Mutational analysis of a minibinder against Csm2

The target is the CRISPR system Cms protein Csm2 from Saprospirales.

Target sequence: MPYPQDRFKPAMIQHENGLEKTTIEWASEVGKFLAQYDKKDRVKELSTSQLRRFFGQIKRLQAQGYKPEQRSELLMLGPQLAYAVGRDRKKTREGLKDGSKINYFYEEVNAAIKAVADGDPDKEKARFQNFVNLVEAIVAYHKYHGGE

Starting binder sequence: SIYERFAAVAEEGVDPDSDEKMFALFKVVAQSTTIAIIDKFSNLILQLNDGDITEEEFVEKTLELIKNN

Predicted starting complex, target first:
Amino acid sequence: MPYPQDRFKPAMIQHENGLEKTTIEWASEVGKFLAQYDKKDRVKELSTSQLRRFFGQIKRLQAQGYKPEQRSELLMLGPQLAYAVGRDRKKTREGLKDGSKINYFYEEVNAAIKAVADGDPDKEKARFQNFVNLVEAIVAYHKYHGGE
Amino acid sequence: SIYERFAAVAEEGVDPDSDEKMFALFKVVAQSTTIAIIDKFSNLILQLNDGDITEEEFVEKTLELIKNN
Repeated sequence: MPYPQDRFKPAMIQHENGLEKTTIEWASEVGKFLAQYDKKDRVKELSTSQLRRFFGQIKRLQAQGYKPEQRSELLMLGPQLAYAVGRDRKKTREGLKDGSKINYFYEEVNAAIKAVADGDPDKEKARFQNFVNLVEAIVAYHKYHGGE
Repeated sequence: SIYERFAAVAEEGVDPDSDEKMFALFKVVAQSTTIAIIDKFSNLILQLNDGDITEEEFVEKTLELIKNN
């Protein structure tokens, strides 16, 4: 299955009434893609344990009552995922090869994290809440489509 | 300063295969990171893990990032 054509857009987390239907549908396609082993290129699905570990980190920020003072901690989840992407890659004769789909998750999530941090500070907490709900939807659909 | 703190932690060792050493560096950067730093820092981490830059180059480039932003 090819990577979804639509990428994360900041508007997905900017609505006051939560996630729109089209955003939830996007999260479903992302979750489905991340749950599928790519047999052609020998790229493993994103594991449930990796996904839930990351989700746990953002739930911790939510439980602390997310404030702009925590923006740097949120932003640093991007480099932490990049580190995980780097640990996932393996050297081959043909160059570096991804072991799993974690790089796709990193690209979408890093864009979303920046969109939480960039914008009206008075609405940053609301954007963060939408971001948490977006990741939760991805986790749910990843599990629904057989992610391990 | 964040610059001095990063340099001090890095002097104890940079090892891309050690979660403990890498996360110690991440904690320092987290104290004042911005959107402007994030993608560049992520790219430096990937380059270090890929072997495209040395540990010394990683430290030097990260300190330059911190200084300029």

All structures and binding effects described here are predicted by computation, and none has been measured.

The first round mutates aspartate 19 to asparagine and phenylalanine 26 to serine, both in binder helix 2, and predicted affinity is far lower. Asn19 keeps a hydrogen bond to target Tyr83 but loses the salt bridge to target Arg87. Ser26 hardly reaches the target, whereas Phe26 covers its Met76, Gln80 and Tyr83. Either loss could be responsible. The starting design remains the template, the best design so far, on which each round builds.

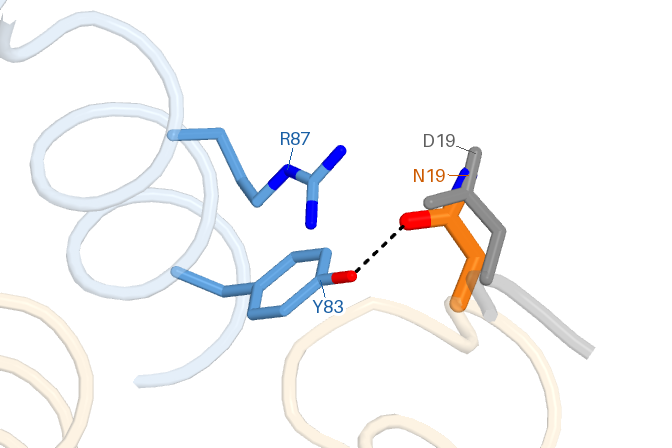
Aspartate 19 to asparagine, with the old side chain in gray, the new one in orange and target Tyr83 and Arg87 in blue. In every panel, a dashed line is a polar contact in that particular model; the discussion ignores those that don't recur across predictions.

Valine 29 to threonine, also in helix 2, is far inferior by the score. Both side chains rest against target Met76. As they are similar in shape, the likely cost is a polar hydroxyl in a nonpolar setting.

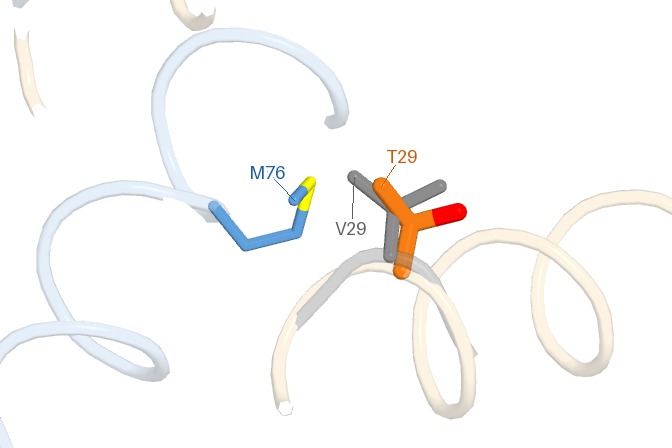
Valine 29 to threonine, beside target Met76.

Proline 16 to valine, in the loop before helix 2, leaves predicted affinity about the same, and the template is retained. This position hydrogen bonds to target Tyr83 through its backbone, which valine also supplies. The bond from binder Asn49 to the Tyr83 backbone disappears without evident cost.

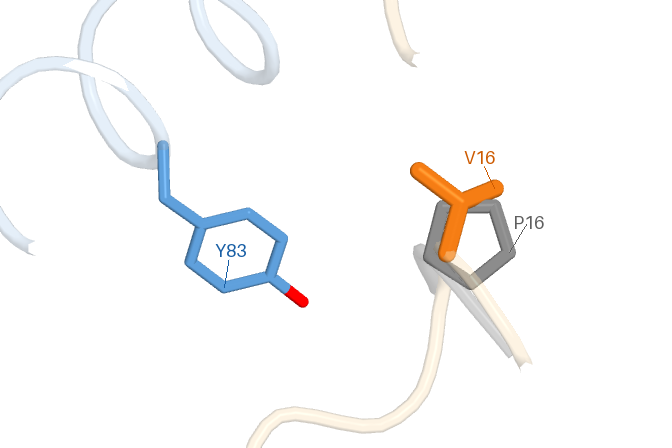
Proline 16 to valine, beside target Tyr83.

The fourth round combines serine 18 to methionine, in the same loop, with asparagine 49 to threonine in helix 3, and predicted affinity is lower. Met18 settles against target Tyr83, but Thr49 lacks the hydrogen bond to that residue's backbone, and binder Pro16, Phe23 and Phe26 also lose contacts with it. The new packing apparently fails to make up the difference.

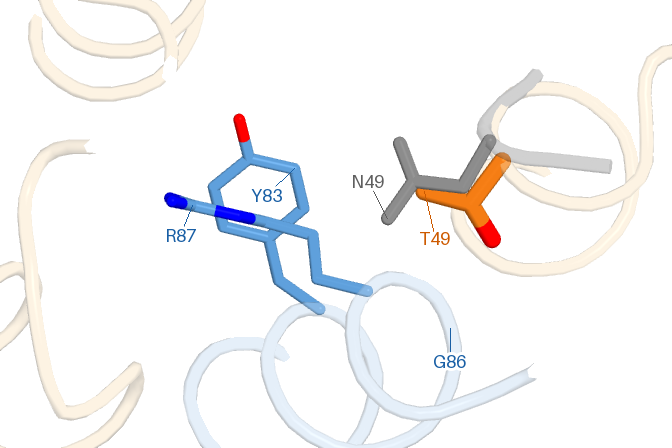
Asparagine 49 to threonine, with target Tyr83, Gly86 and Arg87.

Isoleucine 37 to leucine, in helix 3, is superior by the score. Neither residue touches the target consistently, yet binder Phe23, Phe26 and Lys27 gain contacts with target Gln80, Pro79 and Met76, respectively, while binder Ile35 leaves target Leu75. Leucine may alter the binder's internal packing so that helix 2 sits better. This variant becomes the template.

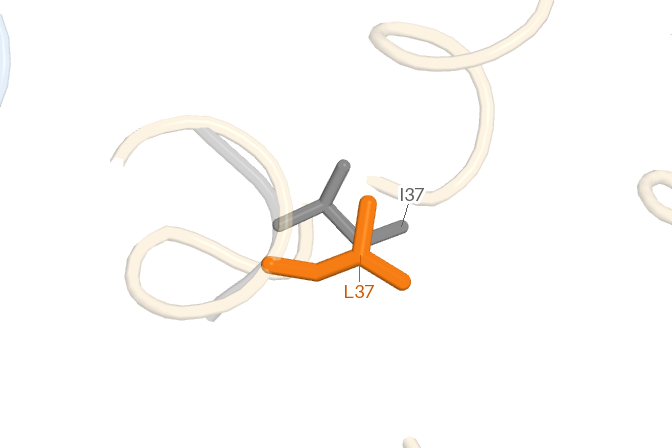
Isoleucine 37 to leucine, with no target residue close enough to draw.

Mutating isoleucine 2 to lysine in helix 1 lowers predicted affinity. The position makes no stable target contact in either form, but the three contacts just gained by helix 2 vanish, suggesting an indirect effect through the binder's fold.

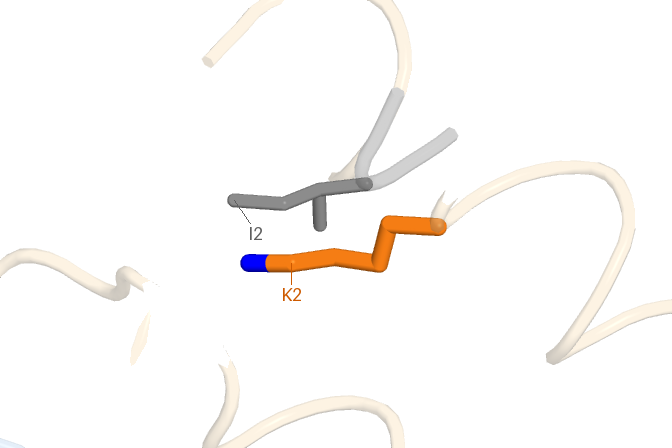
Isoleucine 2 to lysine, with no target residue nearby.

With lysine 67 to glutamate, in helix 4, the design is far inferior by the score. Neither side chain engages the target. Binder Phe23, Lys27 and Thr33 lose contacts while Ala30, Ile35 and Ile38 gain others, an exchange that does not explain so large a penalty.

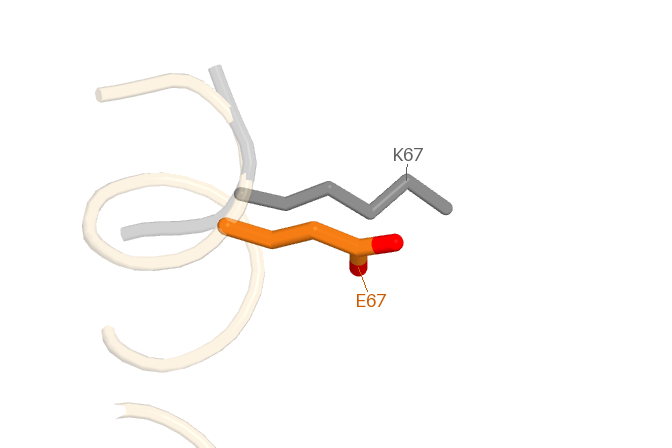
Lysine 67 to glutamate, with the old binder laid onto the new pose and no target residue nearby.

The eighth round changes alanine 30 to glycine in helix 2 and gives much lower predicted affinity. Alanine lies against target Ser72 and Met76, whereas glycine offers only a backbone hydrogen bond to Ser72. Losing the methyl group probably costs both packing and helix stability.

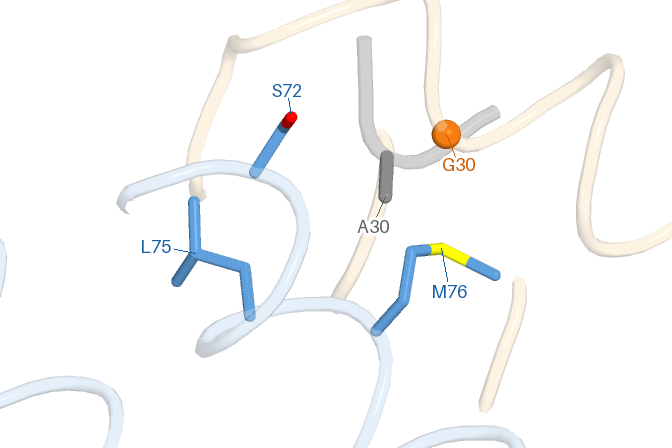
Alanine 30 to glycine, with target Ser72, Leu75 and Met76.

Leucine 46 to phenylalanine and asparagine 49 to glycine, made together in helix 3, are far inferior by the score. Phe46 meets target Ala82 and Val85 as leucine does. Gly49, however, gives up the hydrogen bond to target Tyr83 and most contact with target Gly86. The bulkier ring and the flexible glycine are both plausible causes.

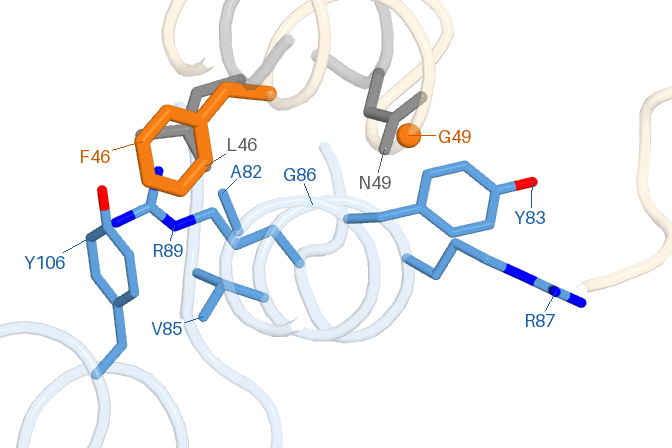
Leucine 46 to phenylalanine and asparagine 49 to glycine, with target residues including Ala82, Tyr83, Val85 and Gly86.

Isoleucine 38 to tyrosine, in helix 3, sharply lowers predicted affinity. Tyrosine retains contact with target Leu75 and Pro79, reaches target Lys114 and hydrogen bonds to target Asn110. Meanwhile, helix 2 loses the contacts that came with Leu37, so the larger ring may gain its partners by displacing the rest of the binder.

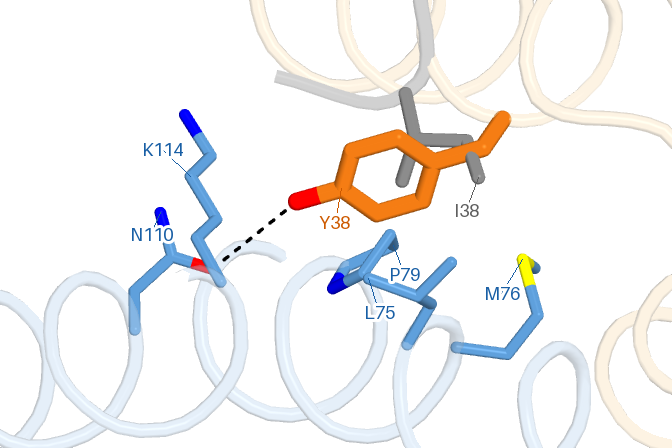
Isoleucine 38 to tyrosine, with target Leu75, Met76, Pro79, Asn110 and Lys114.

The next round pairs lysine 27 to glutamate in helix 2 with aspartate 39 to asparagine in helix 3, and the result is about level by the score. Glu27 still leans on target Met76. Asn39 keeps the hydrogen bond to target Asn110 and replaces the salt bridge to target Lys114 with a hydrogen bond, so a charge may be dispensable here. Neither mutation is carried forward.

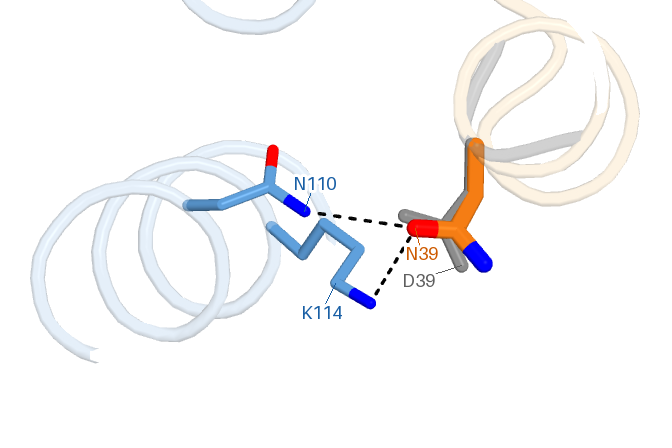
Aspartate 39 to asparagine, with target Asn110 and Lys114.

Serine 42 to methionine, in helix 3, is far inferior by the score. Serine only grazes target Gly78, Pro79, Ala82 and Tyr106, while methionine presses against them. The binder shifts, and its Pro16 and Phe23 lose contacts with target Tyr83, which suggests too little room for a long side chain.

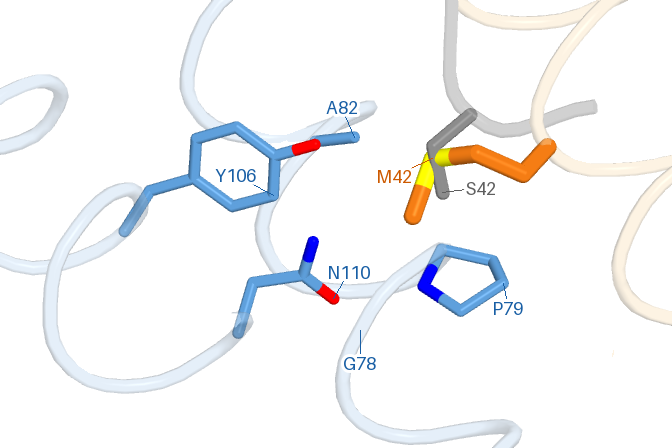
Serine 42 to methionine, with target Gly78, Pro79, Ala82, Tyr106 and Asn110.

On mutating proline 16 to lysine in the loop, predicted affinity is much lower. The backbone hydrogen bond to target Tyr83 survives, but helix 2 loses contacts with target Met76, Pro79 and Gln80. Since valine is tolerated here, lysine's length or its charge, perhaps repelled by target Arg87, is a likelier cause than the loss of proline.

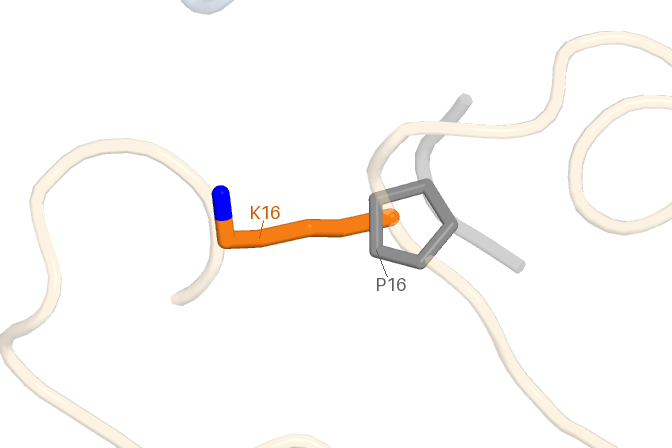
Proline 16 to lysine, with no target residue close enough to draw.

The fourteenth round introduces aspartate 19 to histidine in helix 2 and aspartate 50 to tryptophan in helix 3, and predicted affinity is higher. His19 lies against target Tyr83, giving up the hydrogen bond to it and the salt bridge to target Arg87, which now pairs with binder Asp17 and the Pro16 backbone. Trp50 exchanges a salt bridge to target Arg89 and contact with target Leu96 for packing against target Gly86 and Arg89, plus a hydrogen bond to the Arg89 backbone. Rings may suit this surface because glycine leaves room and arginine has a nonpolar stem, although the two mutations cannot be credited separately. Both join Leu37 in the template.

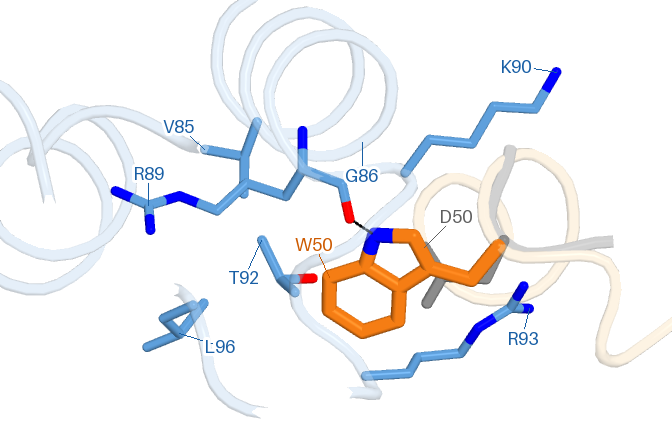
Aspartate 50 to tryptophan, with target residues including Gly86, Arg89 and Leu96.

Reverting histidine 19 to aspartate while changing asparagine 49 to valine is inferior by the score. Asp19 recovers its bonds to target Tyr83 and Arg87, but binder Asp17 loses its own bridge to Arg87. Val49 touches target Tyr83, Gly86 and Arg87, yet its side chain cannot hydrogen bond. Either exchange may account for the decline.

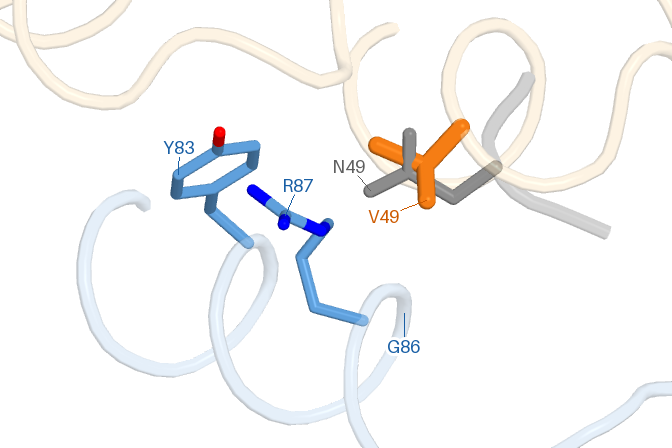
Asparagine 49 to valine, with target Tyr83, Gly86 and Arg87.

Histidine 19 to aspartate is next paired with aspartate 52 to glutamate, in the loop after helix 3, and predicted affinity is lower. Glu52 forms a new salt bridge to target Lys91, and Asp19 again takes target Arg87 as binder Pro16 and Asp17 release it. Two declines sharing this reversion suggest that His19 is useful, though neither isolates it.

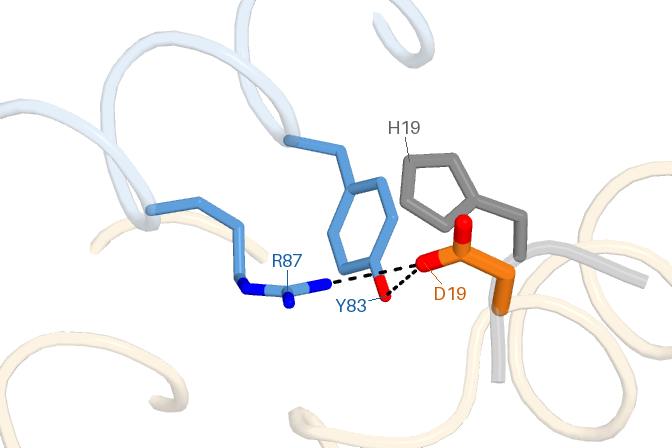
Histidine 19 to aspartate, with target Tyr83 and Arg87.

Serine 42 to alanine together with tryptophan 50 to aspartate, both in helix 3, proves inferior by the score. Ala42 rests on target Pro79, and Asp50 returns to target Arg89 and Leu96 as in the starting design. Losing the ring's packing against target Gly86 and Arg89 is a plausible cause, but alanine may contribute.

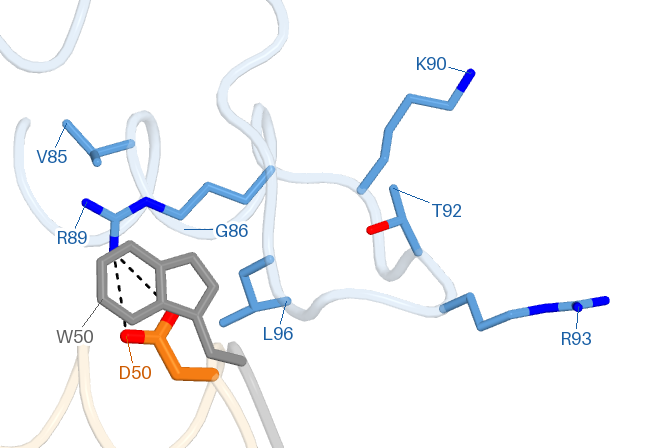
Tryptophan 50 to aspartate, with target residues including Gly86, Arg89 and Leu96.

Serine 42 to tyrosine gives far lower predicted affinity. Where serine makes only glancing contact, the ring meets target Gly78, Pro79, Ala82 and Asn110, and binder Asp39 loses its hydrogen bond to Asn110. As with methionine, crowding is the likely explanation.

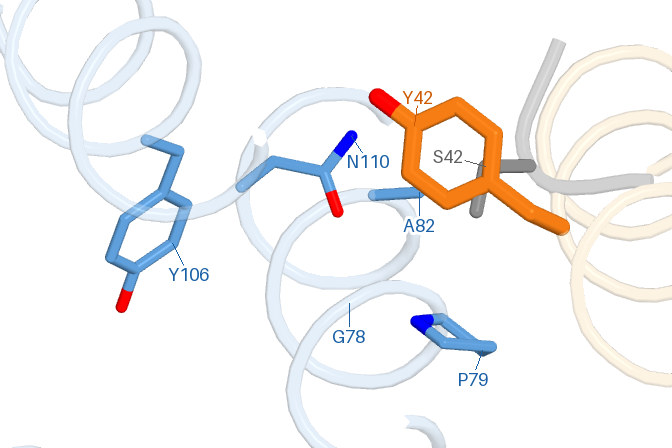
Serine 42 to tyrosine, with target Gly78, Pro79, Ala82, Tyr106 and Asn110.

Serine 18 to aspartate, in the loop before helix 2, is about equal by the score. Both residues merely brush target Tyr83, and a new hydrogen bond from binder His19 to that tyrosine brings no clear benefit. The template is unchanged.

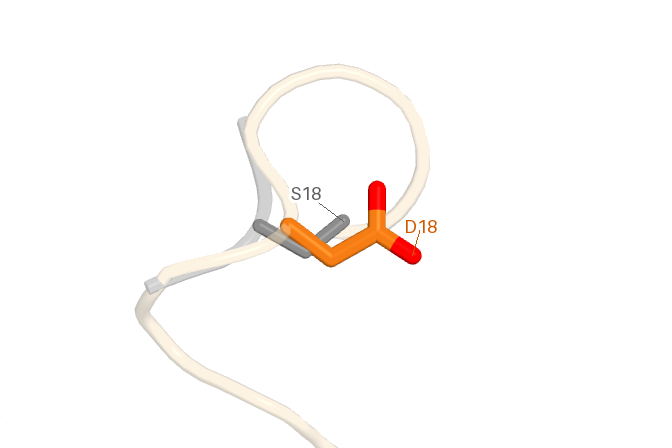
Serine 18 to aspartate, with no target residue close enough to draw.

The best design overall comes from the fourteenth round and carries isoleucine 37 to leucine, aspartate 19 to histidine and aspartate 50 to tryptophan. It is far superior to the starting design by the score, and its interface is predicted with confidence.

Final binder sequence: SIYERFAAVAEEGVDPDSHEKMFALFKVVAQSTTIALIDKFSNLILQLNWGDITEEEFVEKTLELIKNN

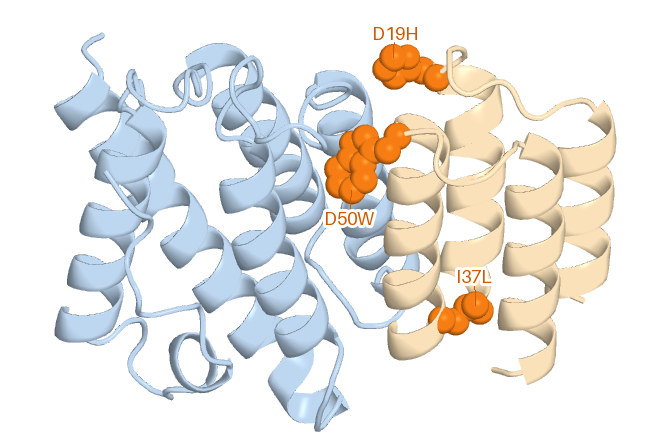
The final complex, with the target in pale blue, the binder in pale orange and the side chains that differ from the start as orange spheres.

The predictions favor a binder that covers target Leu75, Met76, Pro79, Ala82 and Tyr83 with nonpolar side chains: Met22, Phe23, Phe26 and Ala30 from helix 2, and Ile35, Ile38, Phe41, Ile45 and Leu46 from helix 3, supported indirectly by Leu37. They also favor the binder pair His19 and Trp50, whose rings lie against target Tyr83, Gly86 and Arg89. Among the binder's polar residues, Asp17 pairs with target Arg87, aspartate or asparagine at position 39 bonds to target Asn110 and Lys114, and Asn49 bonds to the target Tyr83 backbone. Every replacement of Asn49 is inferior, although each comes with a second mutation.

The predictions disfavor bulk at binder position 42, tyrosine at 38, threonine at 29, glycine at 30 and lysine at 16, as well as lysine at 2 and glutamate at 67, away from the interface. Added contacts and salt bridges do not reliably raise predicted affinity, and larger side chains appear better accommodated at the end of helix 3 than in the closely packed middle of the interface.